# Side-chain changes in a minibinder against a Vagococcus thioesterase-like protein

The target was a fluoroacetyl-CoA-specific thioesterase-like domain-containing protein from Vagococcus, or possibly one domain of it.

Target sequence: MDIKIGTRYEKDILVTEKNVASKFDKDLPSVFSTPDMIAEMEDTCYQLLKKIIPTELTSVGTHVNVSHEKGIVIGDTTTVTAEVIEVDRKRITFAVKAMFNDEIVGQGTHERFIIKK

Starting binder sequence: DLDKIRTAAANGVYFRLEADDSVDVDVEVKPGPTDADGNRSVDATFTIEDDDDRLTITARVTVSPSGRVDWSATSRPSSDKYFNYDLHFHFFRR

In silico complex, binder last:
């Protein structure tokens, strides 16, 4: 398998009542939740690898280091981007970013390890 | 179908681990240092296990007074066993 530094993948995420903080507790604001942002960042990295690794292989997350910097609300759409920044055998490191209206919603790094299914 | 749920909270951070009912789950939290600028942190350890295999996730959440959230987490599996789980956290302030 040939995973190249600079390989990118992105997806758009609509903020709804299903991915806002208030889904966990009614006393929390209805803003895009940090755990959902991180889950979407991880999934973006997962899908990036899924497109290029053999079908008998998969990947698991091994490290996350991200900052959630801006709140966005129901009806907003954020674009989540993953970019391969390091390849070390089965260990793949990504830069991840979530953007809204040219502003950074969140960013950081994610590490995945390639394993047999 | 992730019906096994564990929660824990410290320093205004709430953690929730969800997994299927075939495994045991645990969440331990420890408040980390609160610095002079009001940044608050929590260390969390999540454990998912069955009879043969374990996944441990260690994490730190740091929340600034301005609402910036830094999340760092590392997974330490005992084997190549895949566990199906969701891990969530959120900040609550009063």
């Amino acid at each position: 398998m040939d995973i190249k530094i600079g390989t990118r993948y992105e997806k758009d995420i609509l903020v709804t009542e299903k991915n806002v903080a208030s889904k966990f507790d009614k006393d929390l604001p209805s803003v895009f939740s940090t755990p959902d942002m991180i889950a979407e960042m991880e999934d973006t990295c997962y899908q990036l690898l899924k497109k290029i690794i053999p079908t008998e292989l998969t990947s698991v997350g091994t490290h996350v280091n991200v900052s959630h910097e801006k709140g966005i609300v129901i009806g907003d759409t954020t674009t989540v981007t993953a970019e391969v920044i390091e390849v070390d055998r089965k260990r793949i490191t990504f830069a991840v970013k979530a953007m809204f209206n040219d502003e950074i919603v969140g960013q950081g790094t994610h590490e995945r390890f390639i394993i047999k299914k | 179908d992730l019906d096994k749920i564990r929660t824990a909270a410290a320093n205004g951070v709430y953690f929730r681990l969800e997994a299927d009912d075939s495994v045991d789950v645990d969440v331990e939290v420890k408040p980390g240092p609160t610095d002079a600028d009001g940044n608050r942190s929590v260390d969390a350890t999540f454990t998912i296990e069955d009879d043969d295999d374990r996944l441990t996730i260690t994490a730190r959440v740091t929340v600034s007074p301005s609402g910036r959230v830094d999340w760092s987490a590392t997974s330490r599996p005992s084997s190549d066993k895949y566990f199906n789980y969701d891990l969530h956290f959120h900040f609550f302030r009063r």

All structures and binding outcomes here were computed, and none was measured in the laboratory.

## 1. Thr74His

Binder Thr74, on strand 6, hydrogen-bonded to target His63. Changing it to histidine was a probable impairment to predicted binding. The variant could not be placed reliably on the target, but a bulky ring may have been unable to reproduce the short hydroxyl's bond. The starting binder remained the working design.

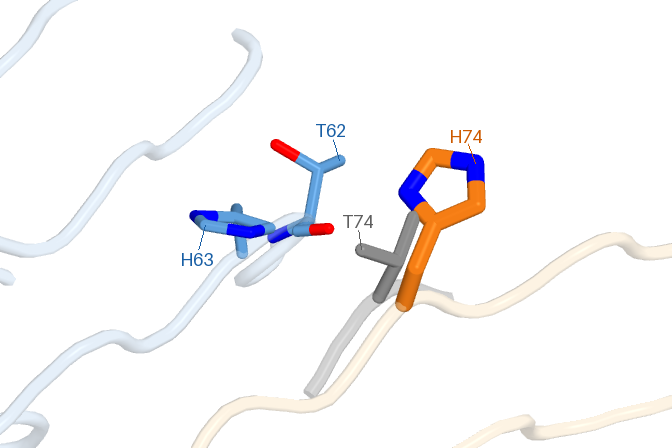
Thr74His beside target Thr62 and His63, with the old side chain gray, the new one orange and target residues blue. Throughout, dashed lines are the polar contacts of just the one model drawn; the description keeps to bonds found in a majority of the models.

## 2. Val69Leu

Binder Val69, also on strand 6, rested against target Thr34 and shared a backbone hydrogen bond with target His68. Leucine here yielded a looser predicted binder than the working design. Its contacts were uncertain. Valine's branching near the backbone suits a strand, and leucine may have sacrificed both that preference and the fit against Thr34.

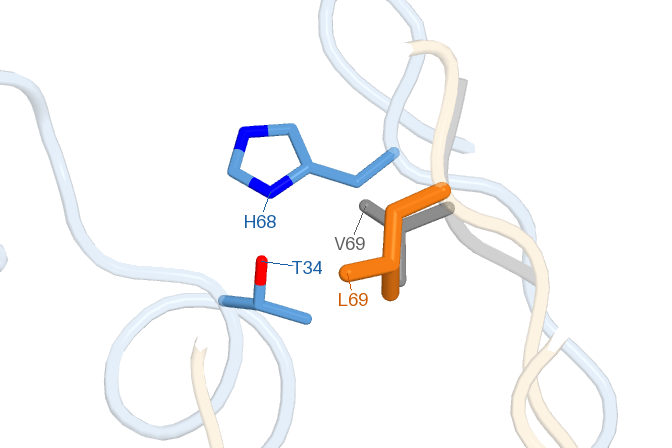
Val69Leu with target Thr34 and His68.

## 3. Ser72Val

Valine replaced binder Ser72, which lay against target Asn65 from the middle of strand 6. The modelled interaction lost strength against the working design. No dependable arrangement emerged, though a purely nonpolar side chain plausibly made a poor neighbor for the asparagine's amide.

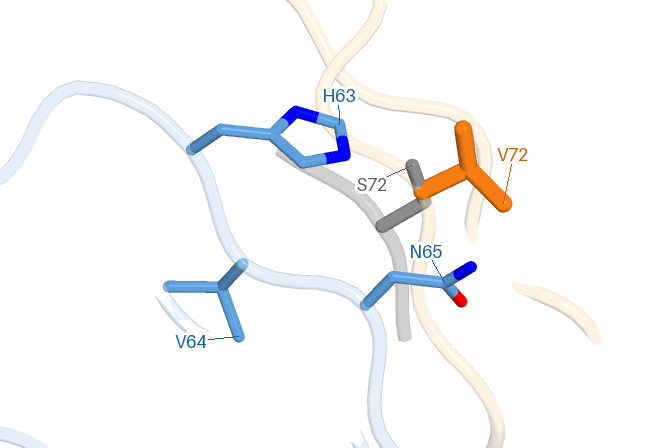
Ser72Val overlaid on the earlier pose, near target His63, Val64 and Asn65.

## 4. Val69Ala

This variant shortened binder Val69, the residue against target Thr34, to alanine. With the change in place, predicted binding fell. The new geometry was unresolved. Since both a larger and a smaller side chain had fared worse, valine's shape or strand preference probably mattered more than bulk alone.

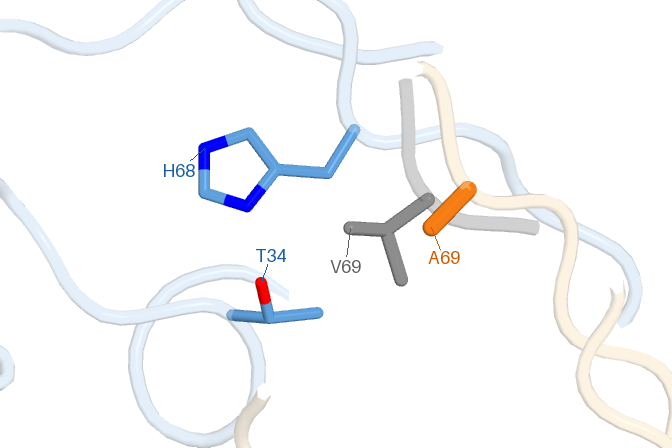
Val69Ala with target Thr34 and His68.

## 5. Phe91Glu

Binder Phe91, on strand 7, only grazed target Leu28. When glutamate was introduced, the predicted complex was weaker, with no well-defined placement. So faint a contact hardly explained the loss. The ring may have supported the binder's own packing, which a charged group would do poorly.

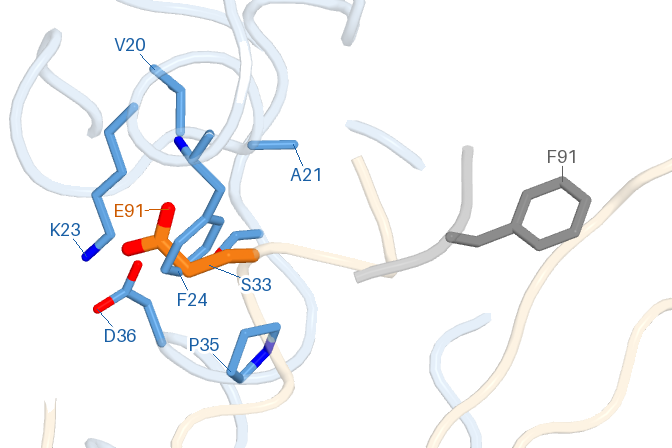
Phe91Glu overlaid on the earlier pose, with target Val20, Ala21, Lys23, Phe24, Ser33, Pro35 and Asp36.

## 6. Ala73Leu

Binder Ala73, on strand 6, made hydrogen bonds through its backbone to target His63 and Val64. Leucine in its place was computed to be a likely setback. Its contacts could not be established, but a larger side chain might have held the paired strands apart.

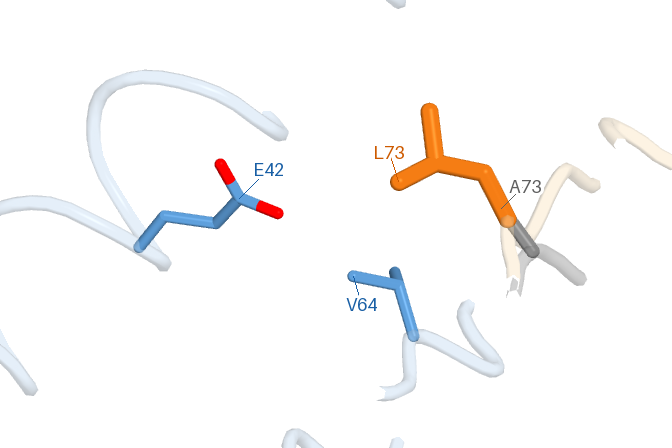
Ala73Leu overlaid on the earlier pose, near target Glu42 and Val64.

## 7. Arg68Tyr

Binder Arg68, on strand 6, hydrogen-bonded to target Ser67 and lay along target Glu69, forming a salt bridge with it. Tyrosine gave a binder expected to hold the target more loosely. No trustworthy pose resulted. A neutral, rigid ring presumably suited this acidic neighbor less than a flexible, positive side chain did.

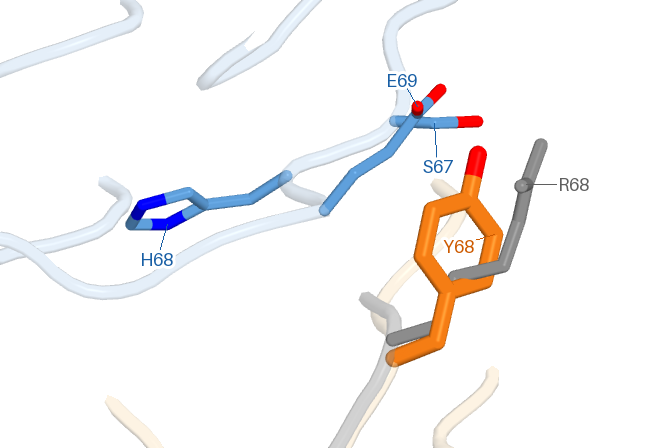
Arg68Tyr overlaid on the earlier pose, beside target Ser67, His68 and Glu69.

## 8. Trp71Asn

Asparagine replaced binder Trp71, a strand 6 residue that covered target Ile38 and Val64 and paired its backbone with target Val66. The variant's predicted interaction was weaker than the working design's. Its position was uncertain, but a small polar amide would be a poor cover for those hydrophobic side chains.

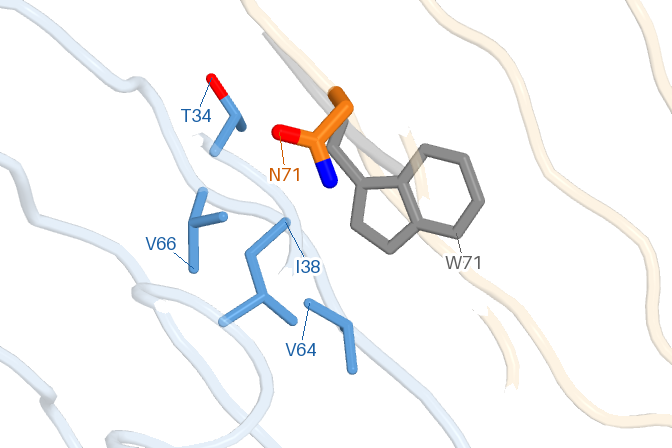
Trp71Asn overlaid on the earlier pose, with target Thr34, Ile38, Val64 and Val66.

## 9. Asp80Lys

Binder Asp80 sat in a loop and just brushed target Ile115. With lysine in place, computed binding dropped. The variant had no reliable placement, and the marginal original contact did not explain why reversing the charge hurt.

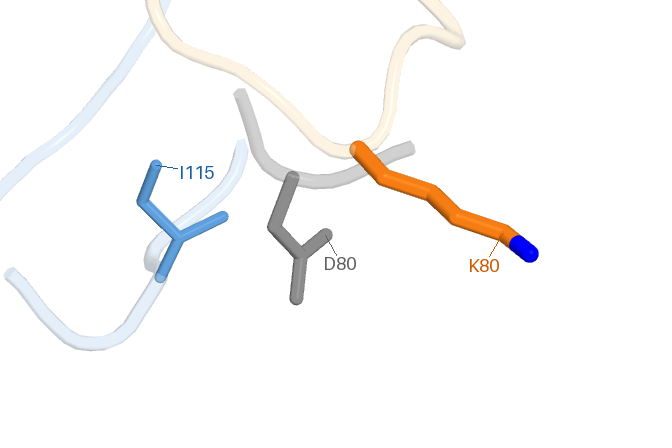
Asp80Lys overlaid on the earlier pose, near target Ile115.

## 10. Ile57Leu

Binder Ile57, on strand 5, had no consistent contact with the target. When it became leucine, the modelled complex was weaker and its arrangement unclear. Contacts offered no explanation, although moving the side chain's branch could have disturbed the binder's fold. The starting sequence was still the working design.

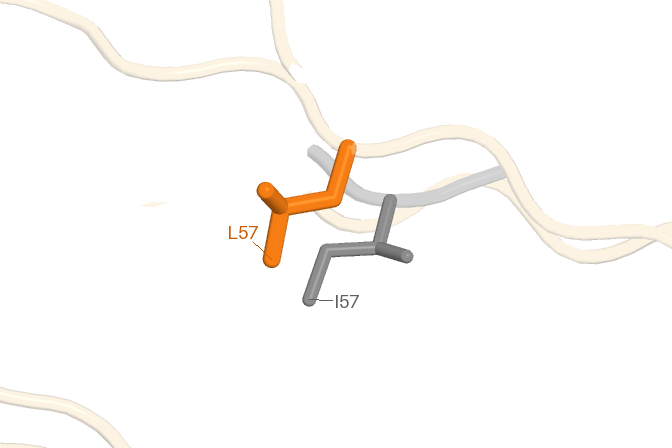
Ile57Leu, with no target residue near enough to draw.

## 11. Asp80Gly

Binder Asp80, the loop residue skimming target Ile115, was changed to glycine. The prediction was a probable improvement, and this variant became the working design.

Gly80 made no lasting target contact itself. Elsewhere, binder Tyr82 settled against target Thr62 and the backbone of binder Arg93 hydrogen-bonded to target Asp25, while binder Arg68 lost its contacts with target Ser67 and Glu69. Lysine had also removed the negative charge without helping, so the benefit more likely came from glycine's backbone freedom, which may have let the loop resettle.

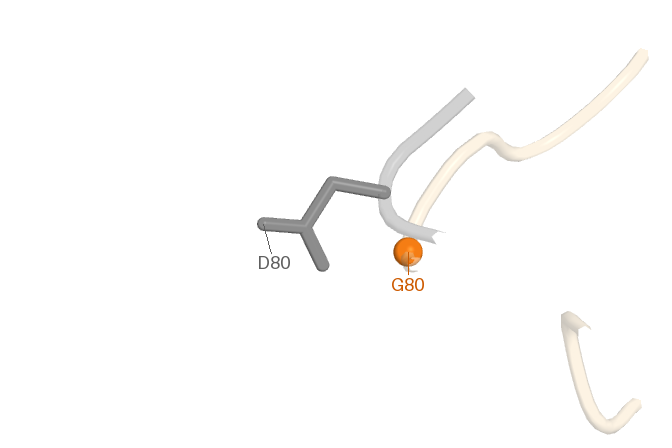
Asp80Gly with the old binder overlaid on the new pose and no target residue near enough to draw.

## 12. Phe91Tyr

In the working design, binder Phe91 lightly touched target Asp25, Leu28 and Thr34. Tyrosine yielded a far looser predicted binder, whose contacts could not be assigned. The change added only a hydroxyl. Together with the glutamate result, this suggested a position intolerant of polar groups, although the sparse contacts did not account for so large a loss.

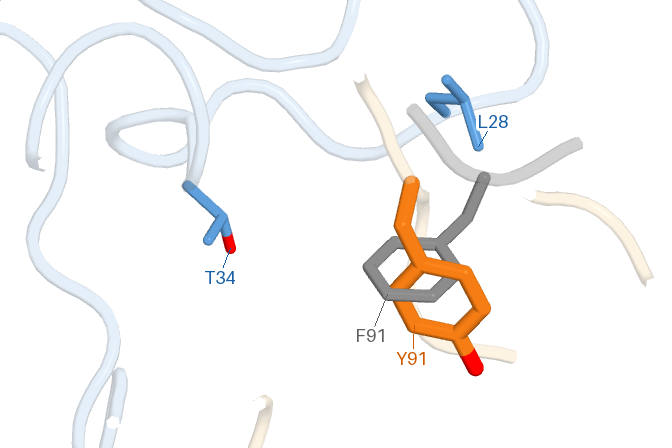
Phe91Tyr with target Leu28 and Thr34.

## 13. Trp71Thr

Threonine replaced binder Trp71, which now lay across target Ile38, Val64 and Val66. The computed interaction lost strength against the working design. Thr71 kept the Ile38 contact and the backbone bond to Val66, but no longer packed against either valine, and binder Arg93 lost its bond to target Asp25. Threonine apparently sustained the strand pairing but was too small to span the hydrophobic patch.

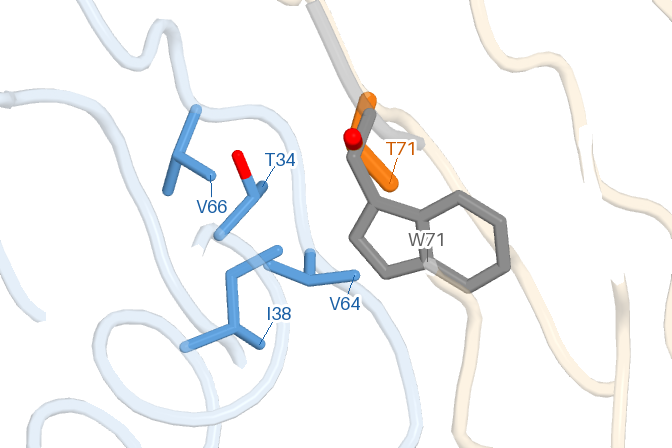
Trp71Thr with target Thr34, Ile38, Val64 and Val66.

## 14. Ala73Leu

Binder Ala73, backbone-bonded to target Val64, was again changed to leucine, this time alongside Gly80. Predicted binding fell sharply, and no credible pose remained. A loss in both backgrounds supported the inference that this position had little room for a side chain.

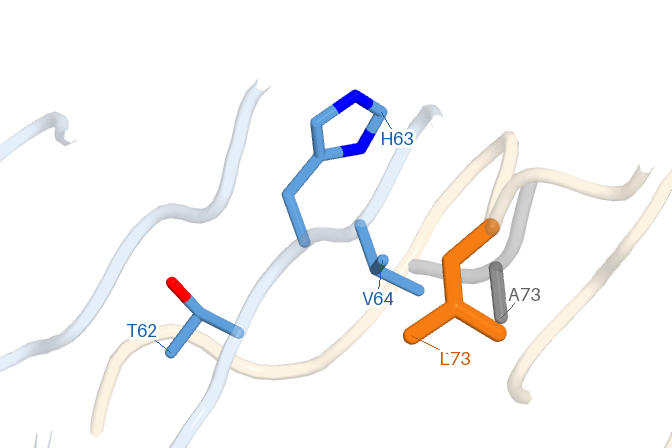
Ala73Leu overlaid on the earlier pose, beside target Thr62, His63 and Val64.

## 15. Phe83Ala

Binder Phe83 lay in a loop without any persistent target contact. When alanine was introduced, the predicted complex was much weaker and could not be positioned with confidence. Direct contacts did not explain this. The ring may have anchored the loop that presented binder Tyr82 to the target.

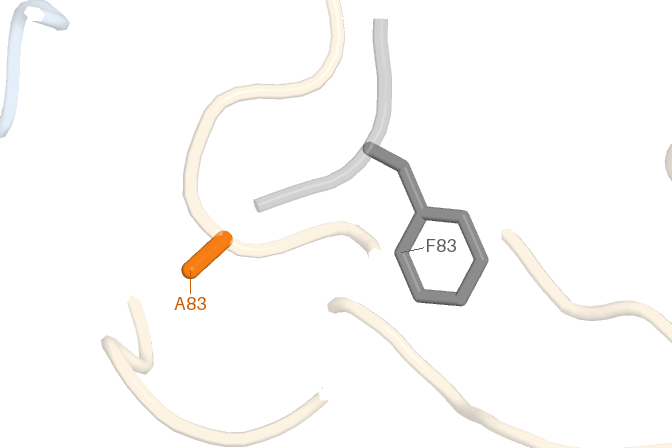
Phe83Ala overlaid on the earlier pose, with no target residue near enough to draw.

## 16. Phe92Arg

Binder Phe92, in the loop after strand 7, made only glancing contact with target Asp25. Arginine there was predicted to be a large improvement, and it joined Gly80 in the working design.

Arg92 formed a salt bridge with Asp25. Binder Arg68 also regained its packing and salt bridge with target Glu69, and binder His90 reached target Leu28. In exchange, binder Trp71 and Ser72 stopped packing against target Val66 and Asn65, respectively, and binder Arg93 gave up its backbone bond to Asp25. Offering an acidic loop a positive partner in place of a nonpolar ring probably drove the gain.

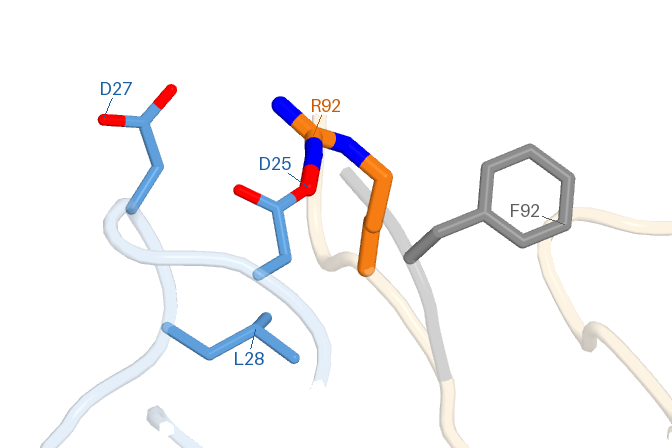
Phe92Arg with target Asp25, Asp27 and Leu28.

## 17. Ser72Asp

Binder Ser72 now only skirted target His63, Val64 and Asn65. Aspartate yielded a tighter predicted binder and was carried into the working design.

Asp72 hydrogen-bonded to His63 and rested against Asn65, while binder Ala73 and Thr74 lost their bonds to His63. A carboxylate may have been a better partner for that histidine than the groups it displaced. Valine, which had fared worse here, could offer no such bond.

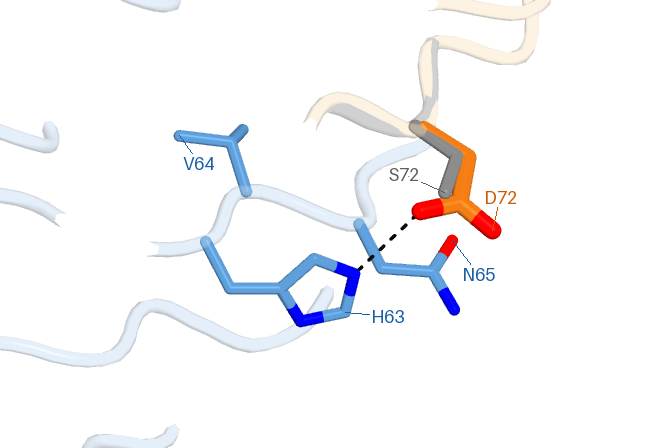
Ser72Asp with target His63, Val64 and Asn65.

## 18. Arg68Leu

Leucine replaced binder Arg68, which lay against target Glu69 in a salt bridge. The modelled interaction lost a great deal of strength against the working design, leaving no dependable geometry. Like tyrosine, leucine lacked arginine's charge and flexible reach, a likely cause of both losses. The bridge may not have been the whole explanation, since Asp80Gly had improved the prediction while losing it.

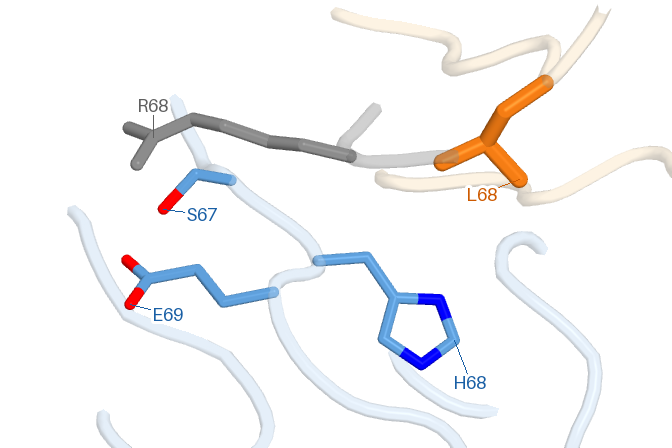
Arg68Leu overlaid on the earlier pose, beside target Ser67, His68 and Glu69.

## 19. Trp71Leu

Binder Trp71 still covered target Ile38 and Val64. With leucine in place, expected binding declined, so tryptophan stayed. Leu71 retained Ile38 and the backbone bond to target Val66 but lost Val64. Binder Asp70 gained packing against target Ser67, whereas binder Ser75 and Phe89 lost theirs against target Thr62 and Pro35, respectively. Hydrophobicity alone seemed insufficient without the breadth of tryptophan's rings.

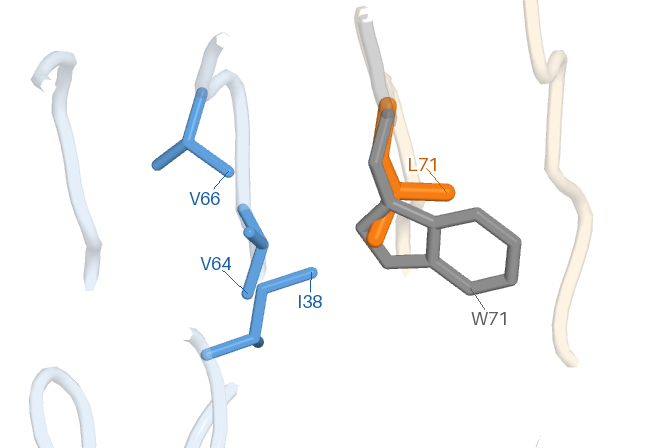
Trp71Leu with target Ile38, Val64 and Val66.

## The final design and what the target favors

The best design carried Asp80Gly, Phe92Arg and Ser72Asp. It was predicted to bind far better than the starting binder, with a confidently modelled interface.

Final binder sequence: DLDKIRTAAANGVYFRLEADDSVDVDVEVKPGPTDADGNRSVDATFTIEDDDDRLTITARVTVSPSGRVDWDATSRPSSGKYFNYDLHFHFRRR

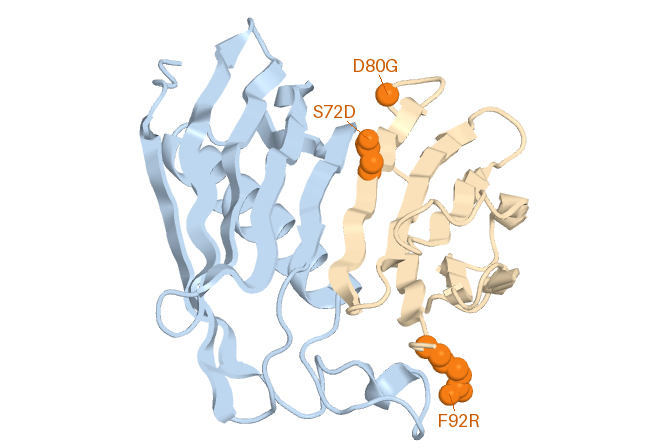
The whole final complex, with the target pale blue, the binder pale orange and side chains that differ from the start as orange spheres.

The predictions favored a binder that paired a strand with the target's own, through backbone hydrogen bonds from binder Val69, Trp71, Ala73 and Ser75 to target His68, Val66, Val64 and Thr62, respectively. Along that strand they preferred a compact, branched valine at 69, a broad aromatic at 71 over target Ile38 and Val64, and a small residue at 73. On strand 7, binder His88, Phe89 and His90 together covered target Phe24, Leu28, Thr34, Pro35 and Ile38, though these positions were never varied.

Around this packing, the predictions rewarded matched polar partners: binder arginines at 68 and 92 for target Glu69 and Asp25, and an aspartate at 72 for target His63. They also favored glycine at binder loop position 80.

They disfavored shrinking binder Trp71, enlarging Ala73 or Thr74, neutralizing Arg68, placing valine at 72 or lysine at 80, and adding polarity at Phe91. Binder Ile57 and Phe83 were also better retained despite having no steady target contact, perhaps because they held the binding surface in shape.